Binding a DUF2489 domain with a small helical protein

The target is a DUF2489 domain-containing protein from Rhodothermales: MDSVTERARRAESVAVAQAVLLGDLDAVRGAWGLSRLRHDWEAEDDPDFLFMSGVASETDGFPLGPERSHWHPSALARNDAELAEVIAWWDASVREACRRIVDRYGPTVLGPVAR

The starting design is a 78-residue minibinder: PSRRERRRERAVRVFLKMLLLLVARFLAHRHHHHHHHHHHNPAAAAGGGGGISEEELLRILEPLERMFENMFRRADRQ

The predicted pose of the binder on its target:
């Protein structure tokens, strides 16, 4: 296994999962990041990363980037409302997976206390 | 459709996506072994690089099924 790639993927994955747990990143954007980071290291077949890929697939139709400028305002409003509901629904499951990811791949220290 | 039904459908689709990704990894392992070029170390075929074996697939399936059951239970509570 490429140790430079493994170290980078590990560090980035833990950082994304921690951001979700701290509330700095919503569950859908967290899932997108972790889904992308799954590849080319030991997480390729990790069930928590596979779950993130599932969530990312369910949400990949929502316009989150510059493509938003090509949508009618009423379509954007409906889209954003649906996205908020989807984020609220997946939040608990995504956070549970993020907790396991941090525990599994994070630094070897005594576990975190309440957030 | 009801909120419960929508949530159940989302859970099913996520689980199916996870299974599809896992099956693709299994098929990649078989495809990789079917090519007759000797460019892979058998030890290096274990884990993430060359797909997964049937044994790895079955091992990973258990936690996936548990995750699906939890999602389904959560949808039922709402």
């Amino acid at each position: 296994m490429d140790s430079v790639t493994e170290r980078a993927r590990r560090a980035e994955s833990v950082a994304v999962a921690q951001a979700v747990l701290l509330g700095d990143l919503d569950a859908v954007r967290g899932a997108w990041g972790l889904s992308r980071l799954r590849h080319d290291w030991e997480a390729e077949d990790d069930p928590d990363f596979l779950f993130m890929s599932g969530v990312a697939s369910e949400t990949d139709g929502f316009p989150l980037g510059p493509e938003r400028s090509h949508w009618h305002p009423s379509a954007l409003a409906r889209n954003d409302a649906e996205l908020a509901e989807v984020i609220a629904w997946w939040d608990a499951s995504v956070r549970e997976a993020c907790r396991r990811i941090v525990d599994r791949y994070g630094p070897t220290v005594l576990g975190p206390v309440a957030r | 459709p009801s909120r419960r039904e929508r949530r159940r459908e989302r859970a099913v689709r996520v689980f199916l996506k996870m299974l599809l990704l896992l099956v693709a990894r299994f098929l990649a392992h078989r495809h990789h072994h079917h090519h007759h070029h000797h460019h892979h170390n058998p030890a290096a075929a274990a884990g993430g690089g060359g797909g997964i074996s049937e044994e790895e697939l079955l091992r990973i399936l258990e936690p996936l099924e548990r995750m699906f059951e939890n999602m389904f239970r959560r949808a039922d509570r709402q």

All structures and binding effects here, however plausible, are computed rather than measured.

The binder docks through its first and third helices. On helix 1, Val14, Met18 and Leu21 cover a patch around target Leu50 and Phe51, flanked by arginines that pair with acidic target residues. Helix 3 runs from target Pro47 past Phe51 to Trp89 and Trp90. All mutations are in the binder, and this design is the first running best.

Is the R10I, M67V variant likely to gain or lose affinity? Binder Arg10 forms salt bridges with target Glu58 and Glu82, while Met67, on helix 3, rests against target Pro47 and Phe51.

Prediction: Likely to lose a great deal. No reliable pose emerges, so the cause is uncertain, though lost charge pairs and a shorter side chain at 67 could both contribute.

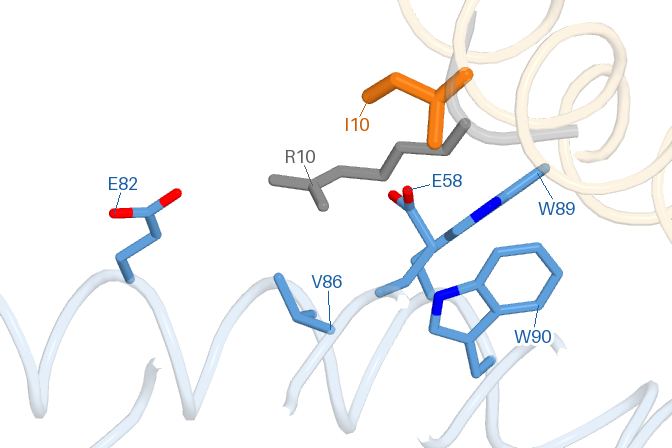
R10I overlaid on the earlier pose near target Glu58 and Glu82, with the old side chain gray, the new one orange and target residues blue. The close-ups each come from a single predicted structure, whose polar contacts are dashed; some don't hold up in repeat predictions, and the text doesn't count them.

Would the A11P, L21I variant bind better or worse than the running best? On helix 1, Ala11 grazes target Trp90 and Leu21 lies against target Leu50.

Prediction: Far worse. The binder cannot be placed with confidence. Proline may disrupt the helix, but its effect is not separated from that of L21I.

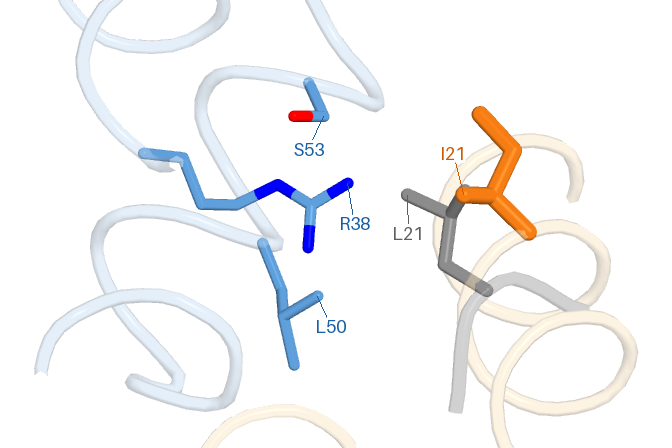
L21I overlaid on the earlier pose near target Arg38, Leu50 and Ser53.

Is it correct to say that the K17H, L57Y variant outperforms the running best? Lys17, on helix 1, touches target Gly54 and Ser57; binder Leu57, on helix 3, has no lasting target contact.

Prediction: Yes, it is expected to bind better, and it becomes the running best. His17 keeps those contacts and hydrogen-bonds to the side chain and backbone of target Ser53, while Tyr57 stays unengaged. The new bonds may help, but neither mutation is tested alone.

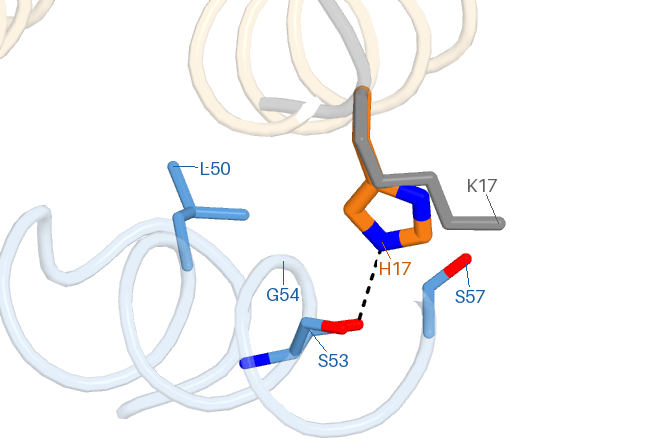
K17H beside target Ser53, Gly54 and Ser57.

Could P63M with M67W weaken the interaction? Both helix 3 residues touch target Pro47, and Met67 also meets target Asp48 and Phe51.

Prediction: Yes, it likely weakens it greatly. Met63 still reaches target Pro47, but Trp67 keeps only Phe51, and binder Leu64 loses its packing. The bulky indole may keep this stretch from seating closely.

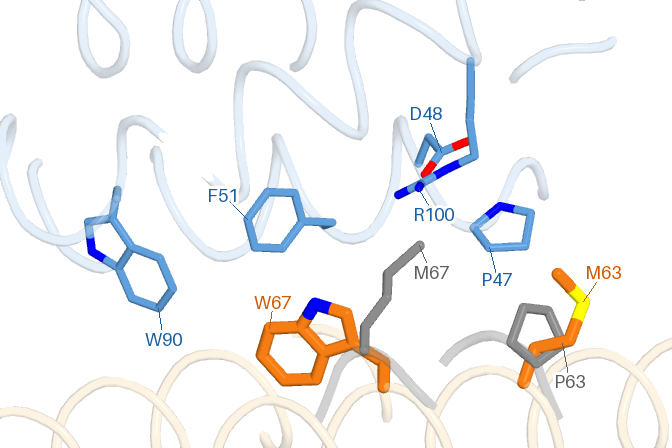
M67W and P63M near target Pro47, Asp48 and Phe51.

Claim: the L21P, M67F variant binds better than the running best. It replaces the leucine on target Leu50 and the methionine spanning target Pro47, Asp48 and Phe51. Agree or disagree?

Prediction: Disagree; modelled binding is far worse, with no dependable pose. A proline within helix 1 and a rigid ring at 67 are both plausible causes.

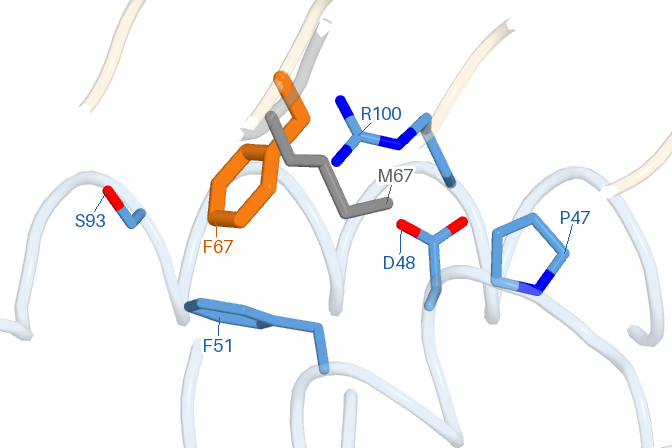
M67F overlaid on the earlier pose near target Pro47, Asp48 and Phe51.

Is the M18V, R74F variant likely to gain or lose affinity? Met18 covers target Leu50 and Phe51. Arg74, late in helix 3, lies on target Trp89 and hydrogen-bonds to its backbone and to target Ser93.

Prediction: Likely to lose heavily. Val18 no longer reaches target Phe51, and Phe74 touches target Trp89 without either hydrogen bond. Shorter reach and lost donors may both matter.

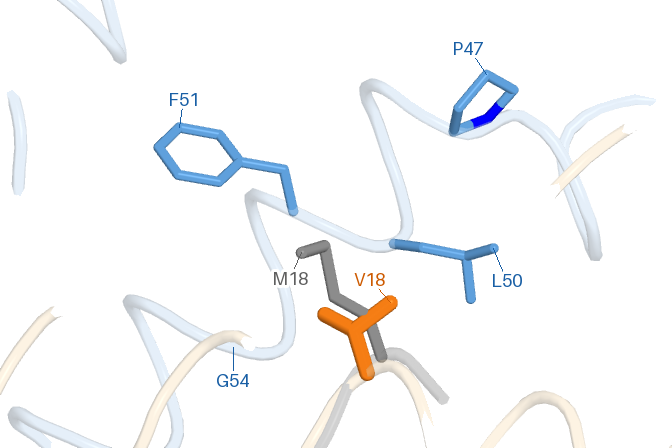
M18V near target Leu50 and Phe51.

Would the R25V, M67Y variant bind better or worse? Arg25, on helix 1, touches the target's Glu44 and Asp45 loop, pairing with Asp45, while Met67 sits by target Pro47, Asp48 and Phe51.

Prediction: Much worse. There is no trustworthy pose to explain it, but valine cannot form the salt bridge, and tyrosine may fit poorly where flexible methionine sat.

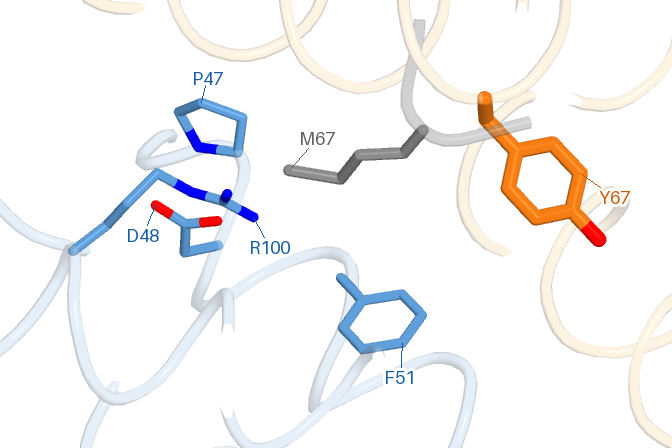
M67Y overlaid on the earlier pose near target Pro47, Asp48 and Phe51.

Does the R25E, P63Y variant outperform the running best? Arg25 pairs with target Asp45, and Pro63 rests on target Pro47.

Prediction: No, its computed binding falls far short. Glu25 puts a negative charge beside target Asp45. That repulsion plausibly hurts, even though Tyr63 keeps its packing and adds a hydrogen bond to target Arg100.

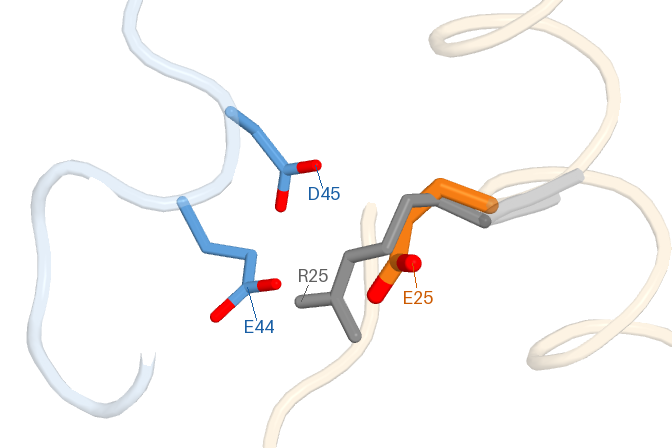
R25E beside target Glu44 and Asp45.

Could H17N with M18L weaken the interaction? His17 contacts target Ser53, Gly54 and Ser57, and Met18 contacts target Leu50 and Phe51.

Prediction: Yes, probably severely. Asn17 holds no steady contact, and Leu18 trades target Phe51 for Gly54. Binder Val14, Leu21 and Arg25 also lose some packing, suggesting that helix 1 sits less snugly.

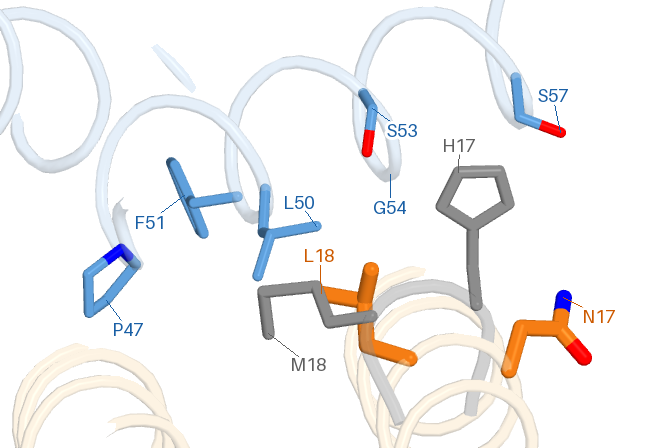
M18L and H17N near target Leu50, Phe51, Ser53 and Gly54.

Claim: the R13H, R74Y variant is a better binder. Arg13, on helix 1, pairs with target Glu58, and Arg74 hydrogen-bonds to target Trp89 and Ser93. Agree or disagree?

Prediction: Disagree; it should bind far worse. The pose shifts, and neither new residue keeps hold of the target. The rings probably cannot reproduce arginine's reach and charge.

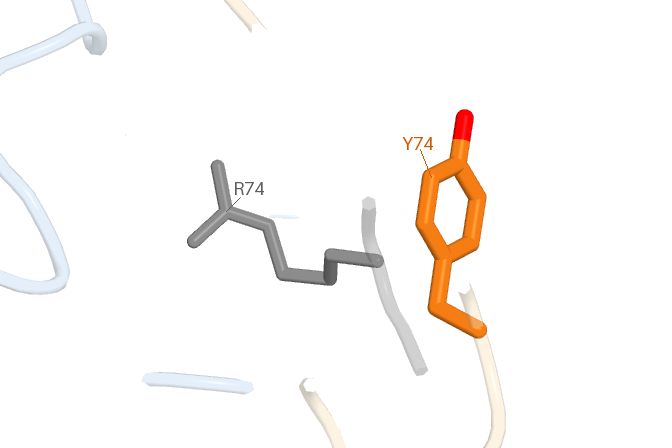
R74Y with the old binder overlaid on the new pose and no target residue near enough to draw.

Is the H17K, Y57F variant likely to gain or lose affinity? His17 hydrogen-bonds to target Ser53, while binder Tyr57 has no steady partner.

Prediction: Likely neither; affinity probably holds, and the running best stays. Lys17 touches target Gly54 and Ser57, and Phe57 remains unengaged. The bonds to target Ser53 thus look dispensable, so contacts do not fully explain the earlier gain from K17H with L57Y.

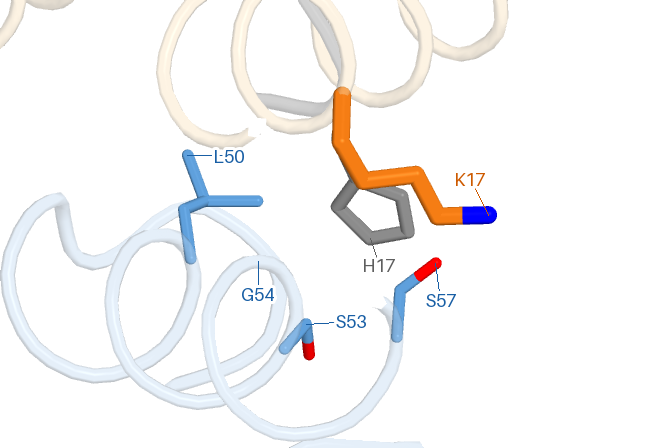
H17K beside target Ser53, Gly54 and Ser57.

Would the H17T, A75Y variant bind better or worse? His17 spans target Ser53, Gly54 and Ser57, while Ala75, near the end of helix 3, touches target Trp89.

Prediction: Far worse. Thr17 reaches only target Gly54. Tyr75 packs against target Trp89 and bonds to its backbone, but binder Arg74 loses target Ser93. Threonine may be too short, or tyrosine may disturb its neighbor.

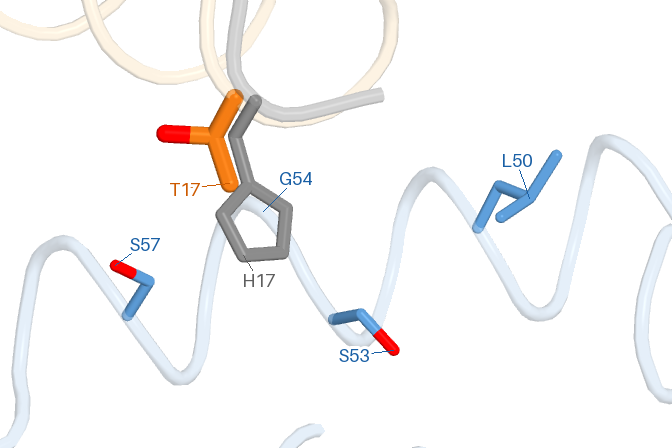
H17T near target Ser53, Gly54 and Ser57.

Is it correct to say that the R25N, I60N variant outperforms the running best? Arg25 pairs with target Asp45, and Ile60, on helix 3, brushes target Asp45, Pro47 and Leu50.

Prediction: No, it is expected to underperform by a wide margin. Both asparagines hydrogen-bond to target Asp45, Asn60 to its backbone. Neutral bonds may be a poor substitute for a salt bridge at this acidic loop.

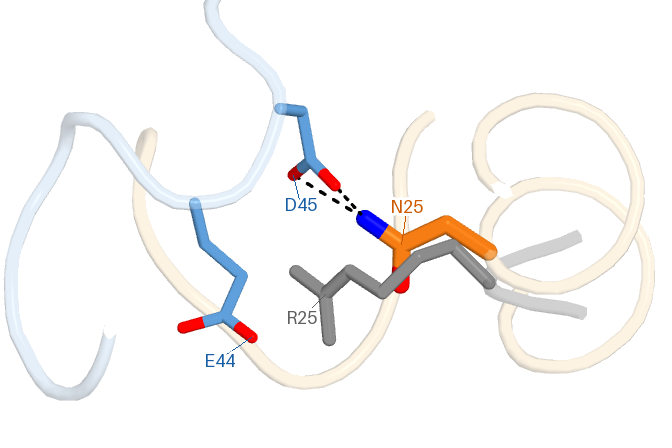
R25N beside target Glu44 and Asp45.

Could I60V with P63T weaken the interaction? Ile60 only skims the surface around target Pro47, on which Pro63 rests.

Prediction: Unlikely; it should stay similar, and the running best is kept. Val60 remains peripheral and Thr63 still meets target Pro47, suggesting that this edge accepts compact replacements.

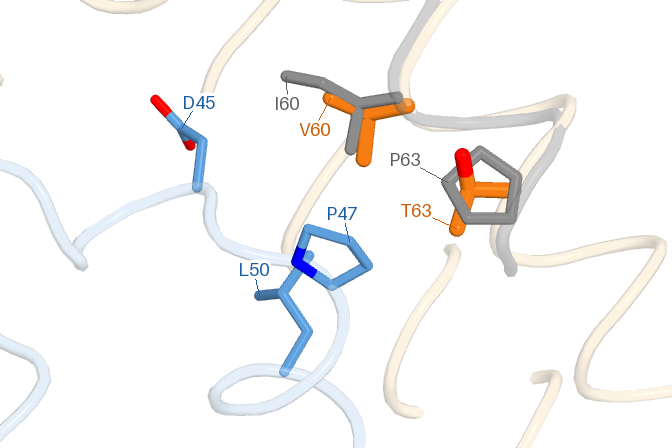
I60V and P63T near target Asp45, Pro47 and Leu50.

Claim: the R10I, P63M variant binds better. Arg10 bridges target Glu58 and Glu82, and Pro63 touches target Pro47. Agree or disagree?

Prediction: Disagree; modelled binding is much worse. Ile10 packs against target Glu58 and Trp90, and Met63 keeps target Pro47. The missing salt bridges are a likely cause, though P63M may share the blame.

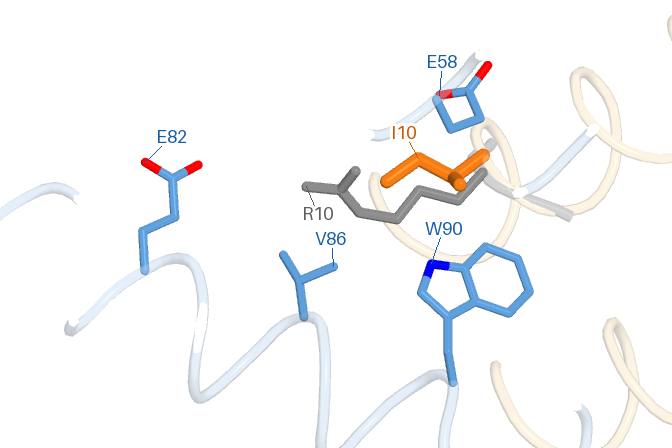
R10I near target Glu58, Glu82 and Trp90.

Is the I60V, R74K variant likely to gain or lose affinity? Ile60 makes only glancing contact, while Arg74 bonds to the target's Trp89 backbone and Ser93.

Prediction: Likely to lose affinity. Val60 packs against target Pro47. Lys74 retains target Trp89 but misses Ser93, and binder Arg10 loses target Glu82. Since I60V was tolerated alongside P63T, lysine's less extensive hydrogen bonding is the likelier cause.

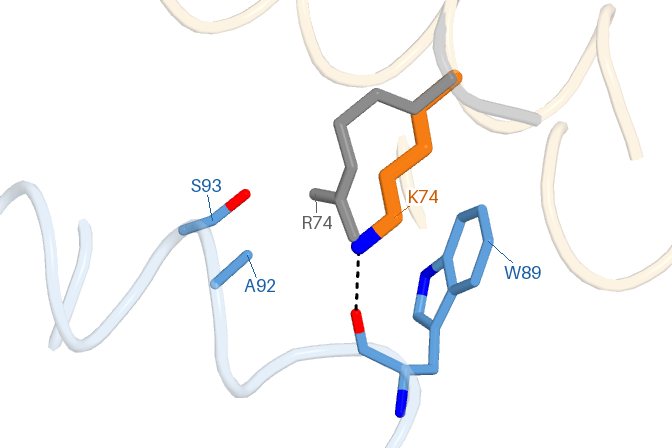
R74K near target Trp89, Ala92 and Ser93.

Would the L64I, M71I variant bind better or worse? On helix 3, Leu64 touches target Pro47 and Leu50, and Met71 touches target Phe51 and Trp90.

Prediction: Better, and it becomes the running best. Ile64 keeps only target Pro47, whereas Ile71 retains both partners and adds target Trp89 and Ser93. Its branched shape may fill this aromatic patch better, although neither mutation is isolated.

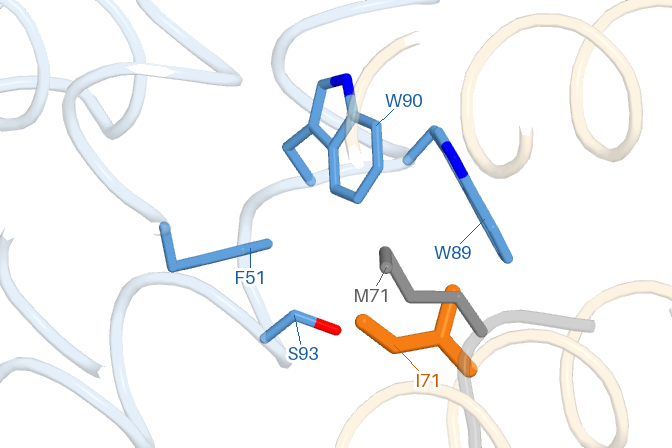
M71I among target Phe51, Trp89, Trp90 and Ser93.

The best design overall carries K17H, L57Y, L64I and M71I, has a confidently modelled interface, and is predicted to bind better than the start: PSRRERRRERAVRVFLHMLLLLVARFLAHRHHHHHHHHHHNPAAAAGGGGGISEEEYLRILEPIERMFENIFRRADRQ

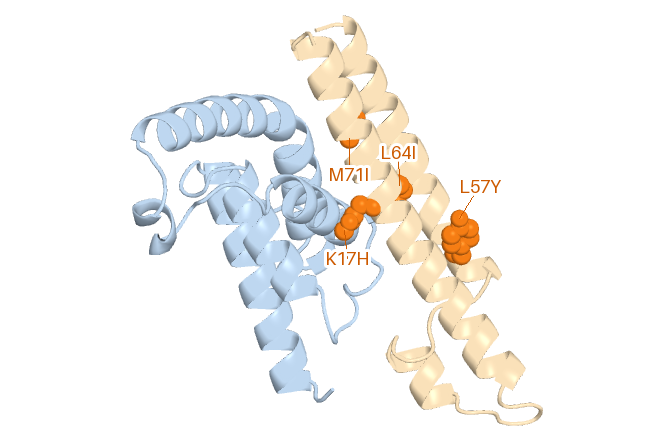
The final complex, with the target pale blue, the binder pale orange and the mutated side chains as orange spheres.

Because the mutations come in pairs, preferences at single positions are inferences. The predictions favor a hydrophobic center of binder Val14, Met18, Leu21, Ile64, Met67 and Ile71 over target Pro47, Leu50, Phe51, Trp89 and Trp90. Around it they favor binder arginines: 10 and 13 at target Glu58, with 10 also reaching Glu82, 25 at Asp45, and 74 at Trp89 and Ser93. Binder position 17 accepts histidine or lysine, and 60 and 63 tolerate valine and threonine. The predictions disfavor variants that replace those arginines, put proline within helix 1, shorten 17 or 18, or exchange Met67 for valine or an aromatic ring.